The target was acylphosphatase from Eubacteriales.

Target sequence: MHMPNDIVRYYISFKGRVQGVGFRWRAQTIAHDLGLTGWVRNEYDGSVVMELQGPIVKIYQLIDTLEGDRWIRIEEKYMREIPVEPHETQFRVTG

Starting nanobody, numbered sequentially along its chain: EVQLVESGGGLVQPGGSLRLSCAASGRTFGIHAMGWFRQAPGQEREFVALIYWSDGSTDYSDSAKGRFTISRDNAKNTVYLQMNSLKPEDTGVYFCAAGVLILTSKIYWGQGTQVTVSS

In silico complex, binder last:
């Protein structure tokens, strides 16, 4: 069980209309404003994957914002908690 | 503040080509991505193409893939959109956008350049 300000890291896979709709730019912008770190990339199968780290409440805020986007349609989402990366300071687009 | 100036729009026949340019000036430190959105009359502004400063990777809308190419000038804060095989449905005002990440995120928009594709 996590408290709202606990620092956690998730691997997240998004499927749906998620490529070709500005997803990576939106994710990077939101992550920057919320102080979240990690990375995001497009996958050859049409999905978008990310690792996202920070306060758990802010992680869910990012996901909610992406789900509310006019152009992005997330149809499936898979999340798995992974170890935190200490000293990570950026959220980057990696591919 | 960041100022964006677009150029290269015009009237072209279907199947033709245009090259749009967008130059960023002012406080351009922290630009992390630039790209293009377009707006047809009576419609909302839609994503066309983006290029990221970190690694030069690109994103394209489905309508742009295979026909449009975004690129950047290595020495300047300038991006280009090469538009080939233009169709009447590409008609609209093309806006340059620049995303800046410093203290908080900001998106700057240009004034737009008209692209008209008609026979």
């Amino acid at each position: 069980m996590h408290m709202p300000n606990d620092i956690v890291r998730y691997y997240i896979s998004f499927k749906g209309r998620v490529q070709g709709v500005g997803f990576r730019w939106r994710a990077q912008t939101i992550a920057h404003d919320l102080g979240l770190t990690g990375w995001v990339r497009n996958e050859y199968d049409g999905s978008v994957v990310m690792e996202l780290q920070g306060p758990i409440v802010k992680i869910y805020q990012l996901i909610d914002t992406l789900e509310g986007d006019r152009w992005i349609r997330i149809e499936e989402k898979y999340m798995r908690e992974i170890p935190v990366e200490p000293h990570e300071t950026q959220f980057r687009v990696t591919g | 503040e960041v100022q964006l100036v677009e150029s290269g729009g015009g009237l072209v026949q279907p199947g033709g080509s245009l090259r749009l340019s967008c130059a960023a000036s002012g406080r351009t430190f922290g630009i992390h991505a630039m790209g293009w959105f377009r707006q047809a009359p009576g419609q909302e502004r839609e994503f066309v193409a983006l290029i990221y400063w970190s690694d030069g990777s690109t994103d394209y809308s489905d309508s742009a893939k295979g026909r449009f190419t975004i690129s950047r000038d290595n020495a300047k804060n300038t991006v280009y959109l090469q538009m080939n095989s233009l169709k009447p449905e590409d008609t609209g005002v093309y806006f340059c956008a620049a995303g800046v990440l410093i203290l908080t995120s900001k998106i700057y928009w240009g004034q737009g350049t008209q692209v008209t594709v008609s026979s």

Every structure and outcome here reflects how a prediction model saw the interface, and none was measured in a lab.

Round 1 made I102T and L103A in the binder's CDR3, and predicted affinity was essentially unchanged. Residue 102 hydrogen-bonded to target H32 through its backbone, which threonine did as readily as isoleucine, and residue 103 only grazed that histidine in either form. The starting design remained the running best.

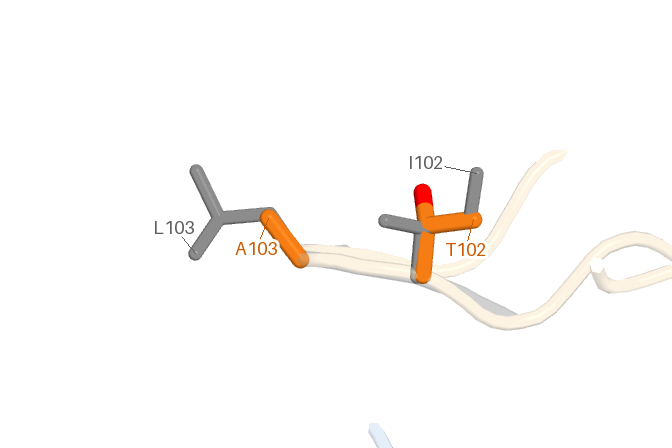
The I102T and L103A sites, with old side chains gray and new ones orange; target residues, blue in other close-ups, are too distant to appear. These views use one predicted model apiece and draw its polar contacts as dashes; some don't hold up in repeat predictions, and the text doesn't count them.

Round 2 combined H32N and A33G in CDR1 with T104I in CDR3, and ranked far lower. Binder H32 had hydrogen-bonded to target Q28, while A33 and T104 had made little contact. The variant could not be placed reliably on the target, so the cause was unclear.

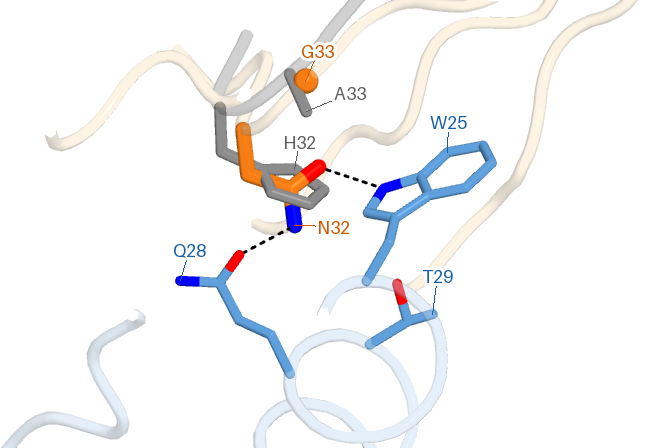
H32N and A33G beside target W25, Q28 and T29.

With L103G and S105Y in round 3, predicted affinity rose sharply. Binder S105 had hydrogen-bonded to target D33; the tyrosine instead lay against T29 and H32 on the target helix, while G103 gave up only a glancing contact. Elsewhere, CDR2 gained packing on target T94 and G95, although binder H32 lost its bond to Q28. The ring probably covered the helix better, perhaps helped by glycine's flexibility, but the two effects were not separated. Both substitutions entered the running best.

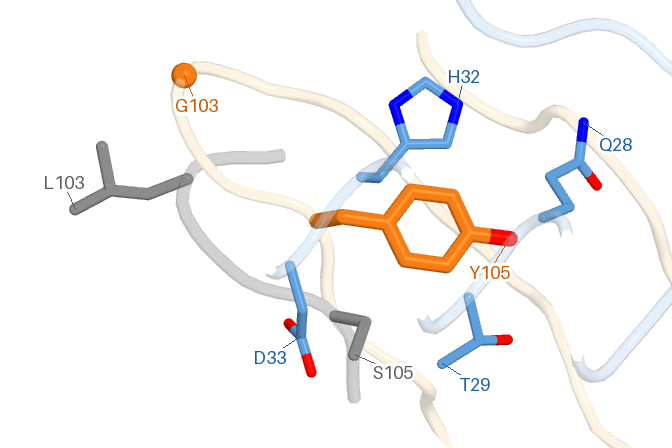
S105Y and L103G with target Q28, T29, H32 and D33.

Round 4, S54I in CDR2 and G99T in CDR3, was computed to be strongly unfavorable. The isoleucine traded serine's hydrogen bond to the target V93 backbone for packing on T94. The threonine pressed on target W25 while binder A33 lost its contact there, possibly a sign of crowding around the indole.

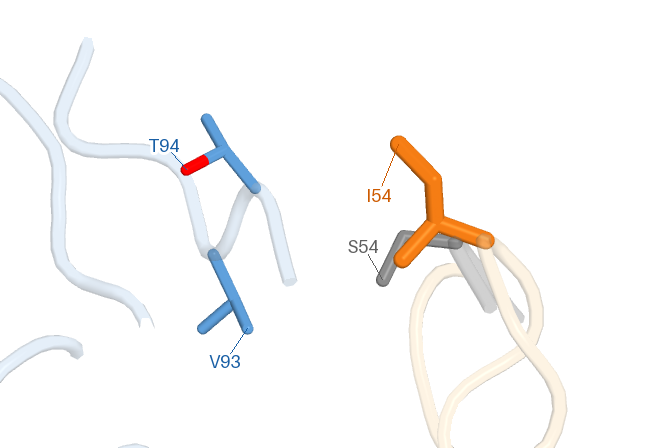
S54I near target V93 and T94, with the old binder overlaid on the new pose.

In round 5, H32D, G103A and Y105S sent predicted affinity steeply down. Binder residues 32 and 103 made little or no contact before or after, whereas serine at 105 lost the tyrosine's packing on target T29 and H32. The missing ring was the likeliest cause.

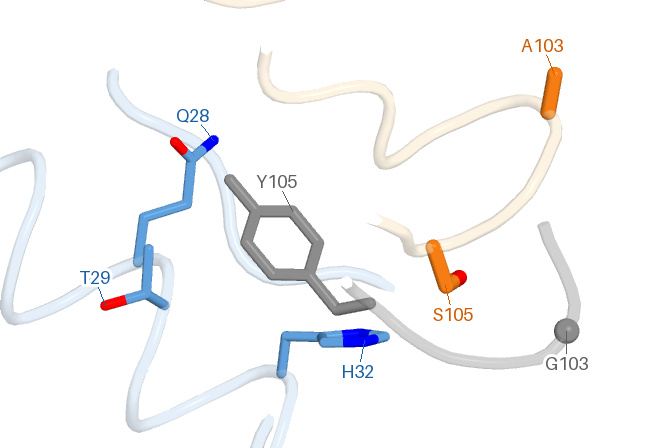
Y105S and G103A alongside target Q28, T29 and H32.

Round 6 introduced H32N, T104S and I107Q, and ranked higher. Binder N32 restored a hydrogen bond to target Q28, and S104 stayed clear of the target. Glutamine at 107 kept the isoleucine's packing on target W25 and added a hydrogen bond to T29, a plausible fit for a side chain with a nonpolar stem and a polar tip. The pose shifted, bringing binder D55 and S57 onto target R24 and passing the salt bridge with target R70 from framework E44 to E46. All three substitutions were carried forward.

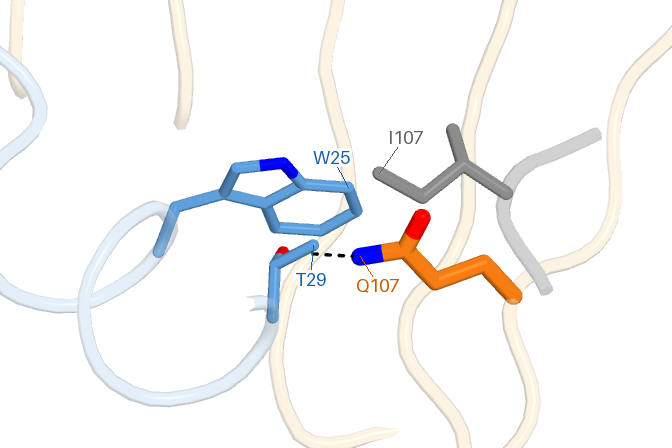
I107Q with target W25 and T29.

Round 7 tried N32V and S57W, and predicted affinity fell. Valine could not keep the hydrogen bond to target Q28, and the tryptophan left R24 for target T94 and G95. As the pose moved, binder D55 also lost its salt bridge to R24. The new packing apparently did not repay these polar losses.

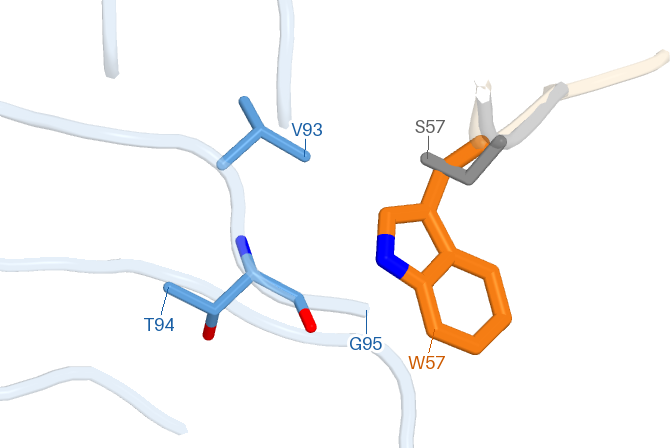
S57W near target V93, T94 and G95, with the old binder overlaid on the new pose.

The pairing of G103S and Q107T in round 8 ranked lower. The backbone hydrogen bond from binder 103 to target Q90 disappeared. Threonine still rested on target W25 but made no bond to T29, presumably for lack of reach, and the shifted pose cost binder D55 and S57 their links to target R24.

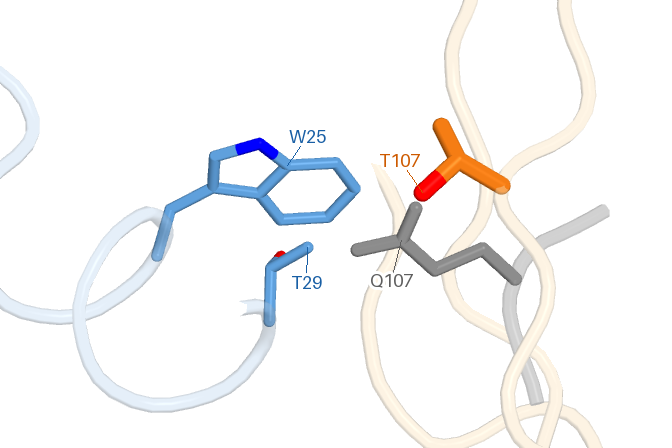
Q107T beside target W25 and T29.

Round 9 made L50A and S54A in CDR2 and was computed to be about neutral. Alanine at 50 still contacted target W25, and residue 54 remained peripheral. The pose adjusted, with binder Y52 exchanging packing on target R24 for W25 and D55 exchanging its salt bridge for a bond to the target G95 backbone. Gains and losses may have cancelled, and the running best stood.

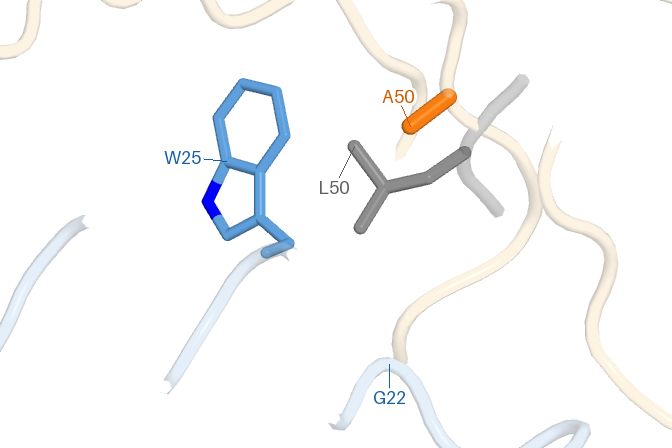
L50A with target G22 and W25.

Predicted affinity rose in round 10 with N32S and T58S. Serine at 32 kept the hydrogen bond to target Q28, and residue 58 only brushed target G20 either way. Binder S54 gained packing on target T94, but the contacts otherwise offered little explanation. This became the running best.

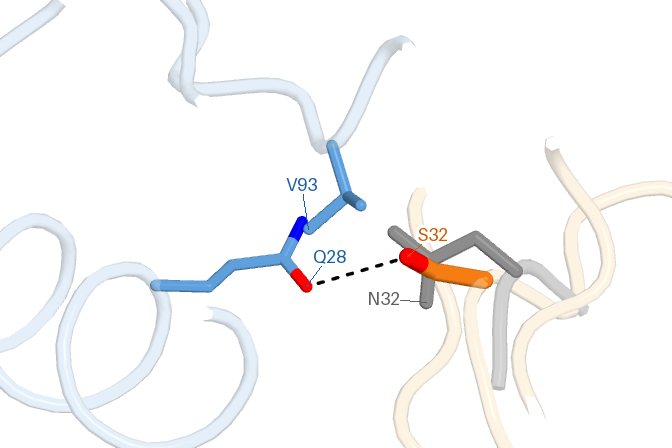
N32S with target Q28 and V93.

Round 11, Y52V in CDR2 with A98P in CDR3, ranked far lower. Binder Y52 had lain against target R24 and W25 and hydrogen-bonded to the W25 backbone, while A98 had hardly reached W25. No dependable pose emerged. Valine lacks both ring and hydroxyl, though the proline could also have distorted CDR3.

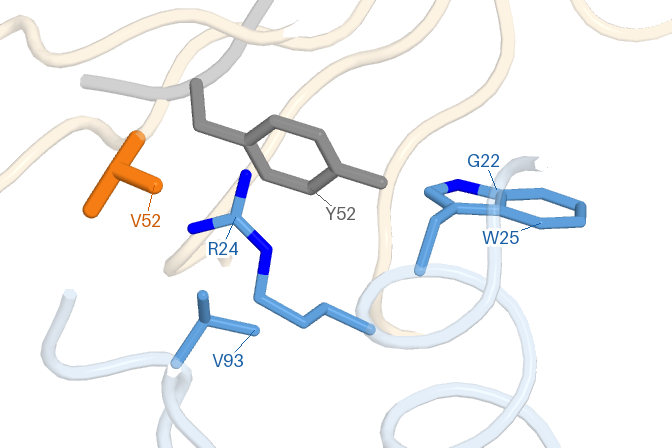
Y52V among target G22, R24, W25 and V93.

In round 12, D59A and G103E were computed to be highly unfavorable. Binder D59 had hydrogen-bonded to the backbone of target G20 and G22 and formed a salt bridge with R24, none of which alanine's methyl can do. Glutamate replaced the glycine that bonded to target Q90. Either change might explain why the variant found no convincing placement.

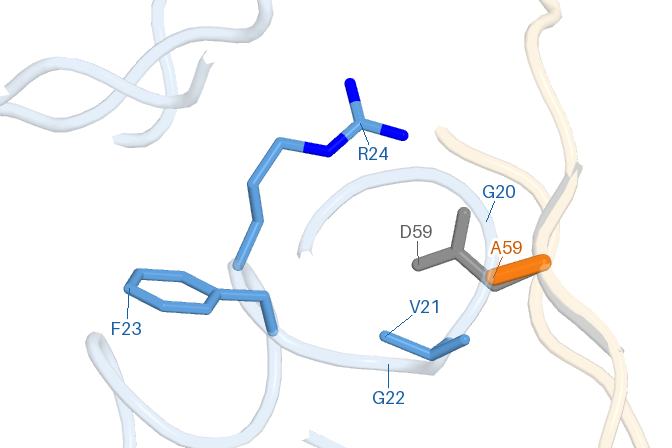
D59A by target G20 through R24, with the variant overlaid on the earlier pose.

Round 13 brought Y52L and Y105R, and predicted affinity fell sharply. Both tyrosines had supplied packing and a hydrogen bond, Y52 around target R24 and W25, and Y105 around target Q28 and H32. The pose became uncertain, suggesting that bulk alone could not replace at least one of these rings.

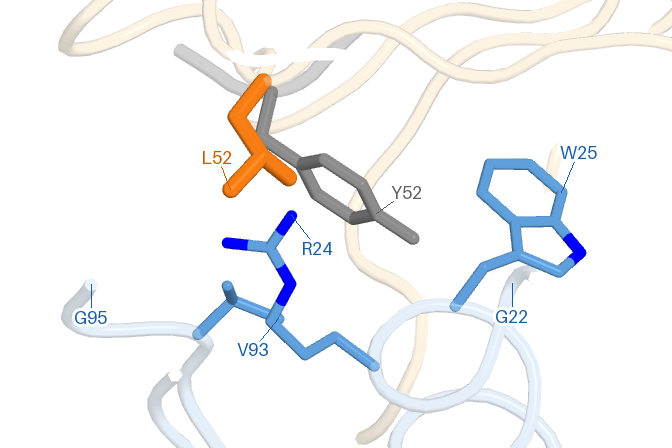
Y52L near target R24, W25 and V93, with the variant overlaid on the earlier pose.

D55Y and D59V, in round 14, ranked much lower. Both aspartates had formed salt bridges with target R24, and without them no reliable pose was found. Stripping the charged partners from that arginine was a likely cause, along with losing the bonds from binder D59 to the target loop.

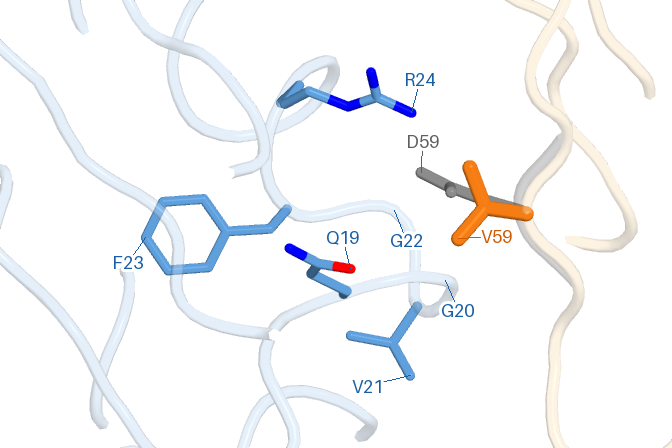
D59V by target Q19 through R24, with the variant overlaid on the earlier pose.

Round 15 paired F29S with Q107I, and the computed effect was strongly unfavorable. Isoleucine lay against target W25 and R26 but could not hydrogen-bond to T29, and the pose shifted, breaking links to target Q28 and R24. Binder residue 29 made no lasting contact in either form, although the phenylalanine may have supported the CDR1 fold.

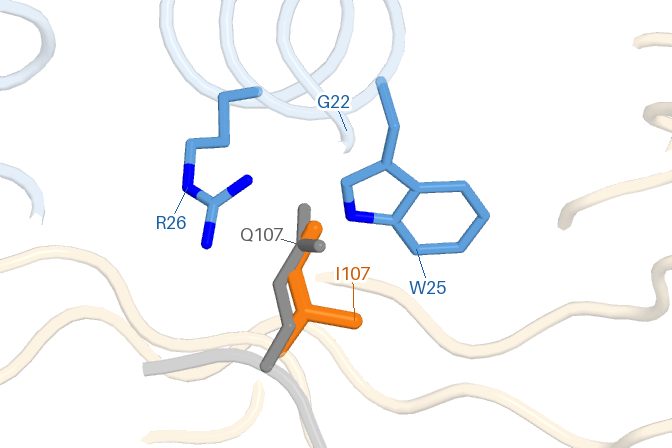
Q107I near target G22, W25 and R26, with the old binder overlaid on the new pose.

With D55G, S57T and L101S in round 16, predicted affinity dropped a long way. Threonine preserved the hydrogen bond to target R24, but glycine removed a salt bridge to it, and serine lost the leucine's packing on target Q90 and R92. The contacts therefore pointed to binder positions 55 and 101, without distinguishing between them.

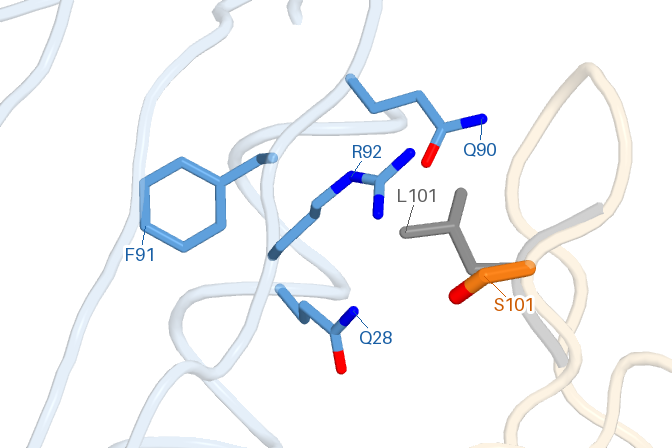
L101S with target Q28, Q90, F91 and R92.

Round 17 combined Y52F, S57E and Y105R, and ranked far below the running best. Phenylalanine kept a ring at 52 but lacked the hydroxyl that presumably bonded to the target W25 backbone. Glutamate replaced a small partner of target R24, and arginine removed the ring from target H32. With no trustworthy pose, the loss could not be assigned to any one substitution.

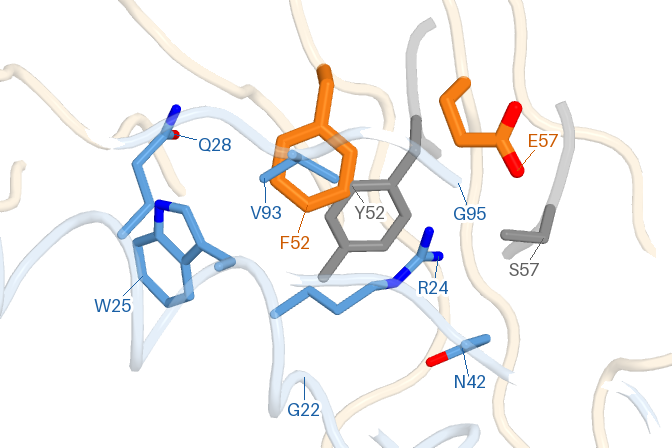
Y52F and S57E amid target R24, W25, Q28, N42 and V93.

The best design overall came from round 10. It carried H32S, T58S, L103G, T104S, S105Y and I107Q relative to the start, ranked far above it, and had a confidently predicted interface.

Final sequence: EVQLVESGGGLVQPGGSLRLSCAASGRTFGISAMGWFRQAPGQEREFVALIYWSDGSSDYSDSAKGRFTISRDNAKNTVYLQMNSLKPEDTGVYFCAAGVLIGSYKQYWGQGTQVTVSS

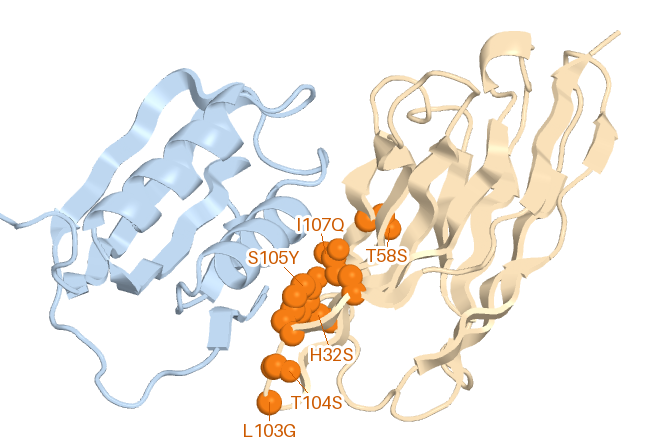
The final complex, with the target pale blue, the binder pale orange and side chains that differ from the start as orange spheres.

The predictions favored a binder that surrounded target W25 with nonpolar surface and met neighboring R24 with acidic and polar groups. Binder A33, F37, L50, Y52, A97 and Q107 enclosed the tryptophan. D55, S57 and D59 engaged the arginine, with D59 also holding the backbone of the target's G20 to G22 loop. The framework contributed F47 against that loop and target W71, and salt bridges from E46 and D62 to target R70 and R17.

Along the target helix, the preferred binder residues were a small, neutral hydrogen-bonding side chain at 32 for Q28, tyrosine at 105 for target H32, and glutamine at 107 to reach T29. Leucine at 101 and glycine at 103 suited the strand around target Q90. Smaller residues at binder 50, 54 and 102 were tolerated without gain. The predictions disfavored designs that replaced Y52 or Y105, removed the aspartates at 55 and 59, or traded hydrogen bonds for hydrophobic bulk at 32, 54, 57 or 107, though each of these preferences was inferred from substitutions made in combination.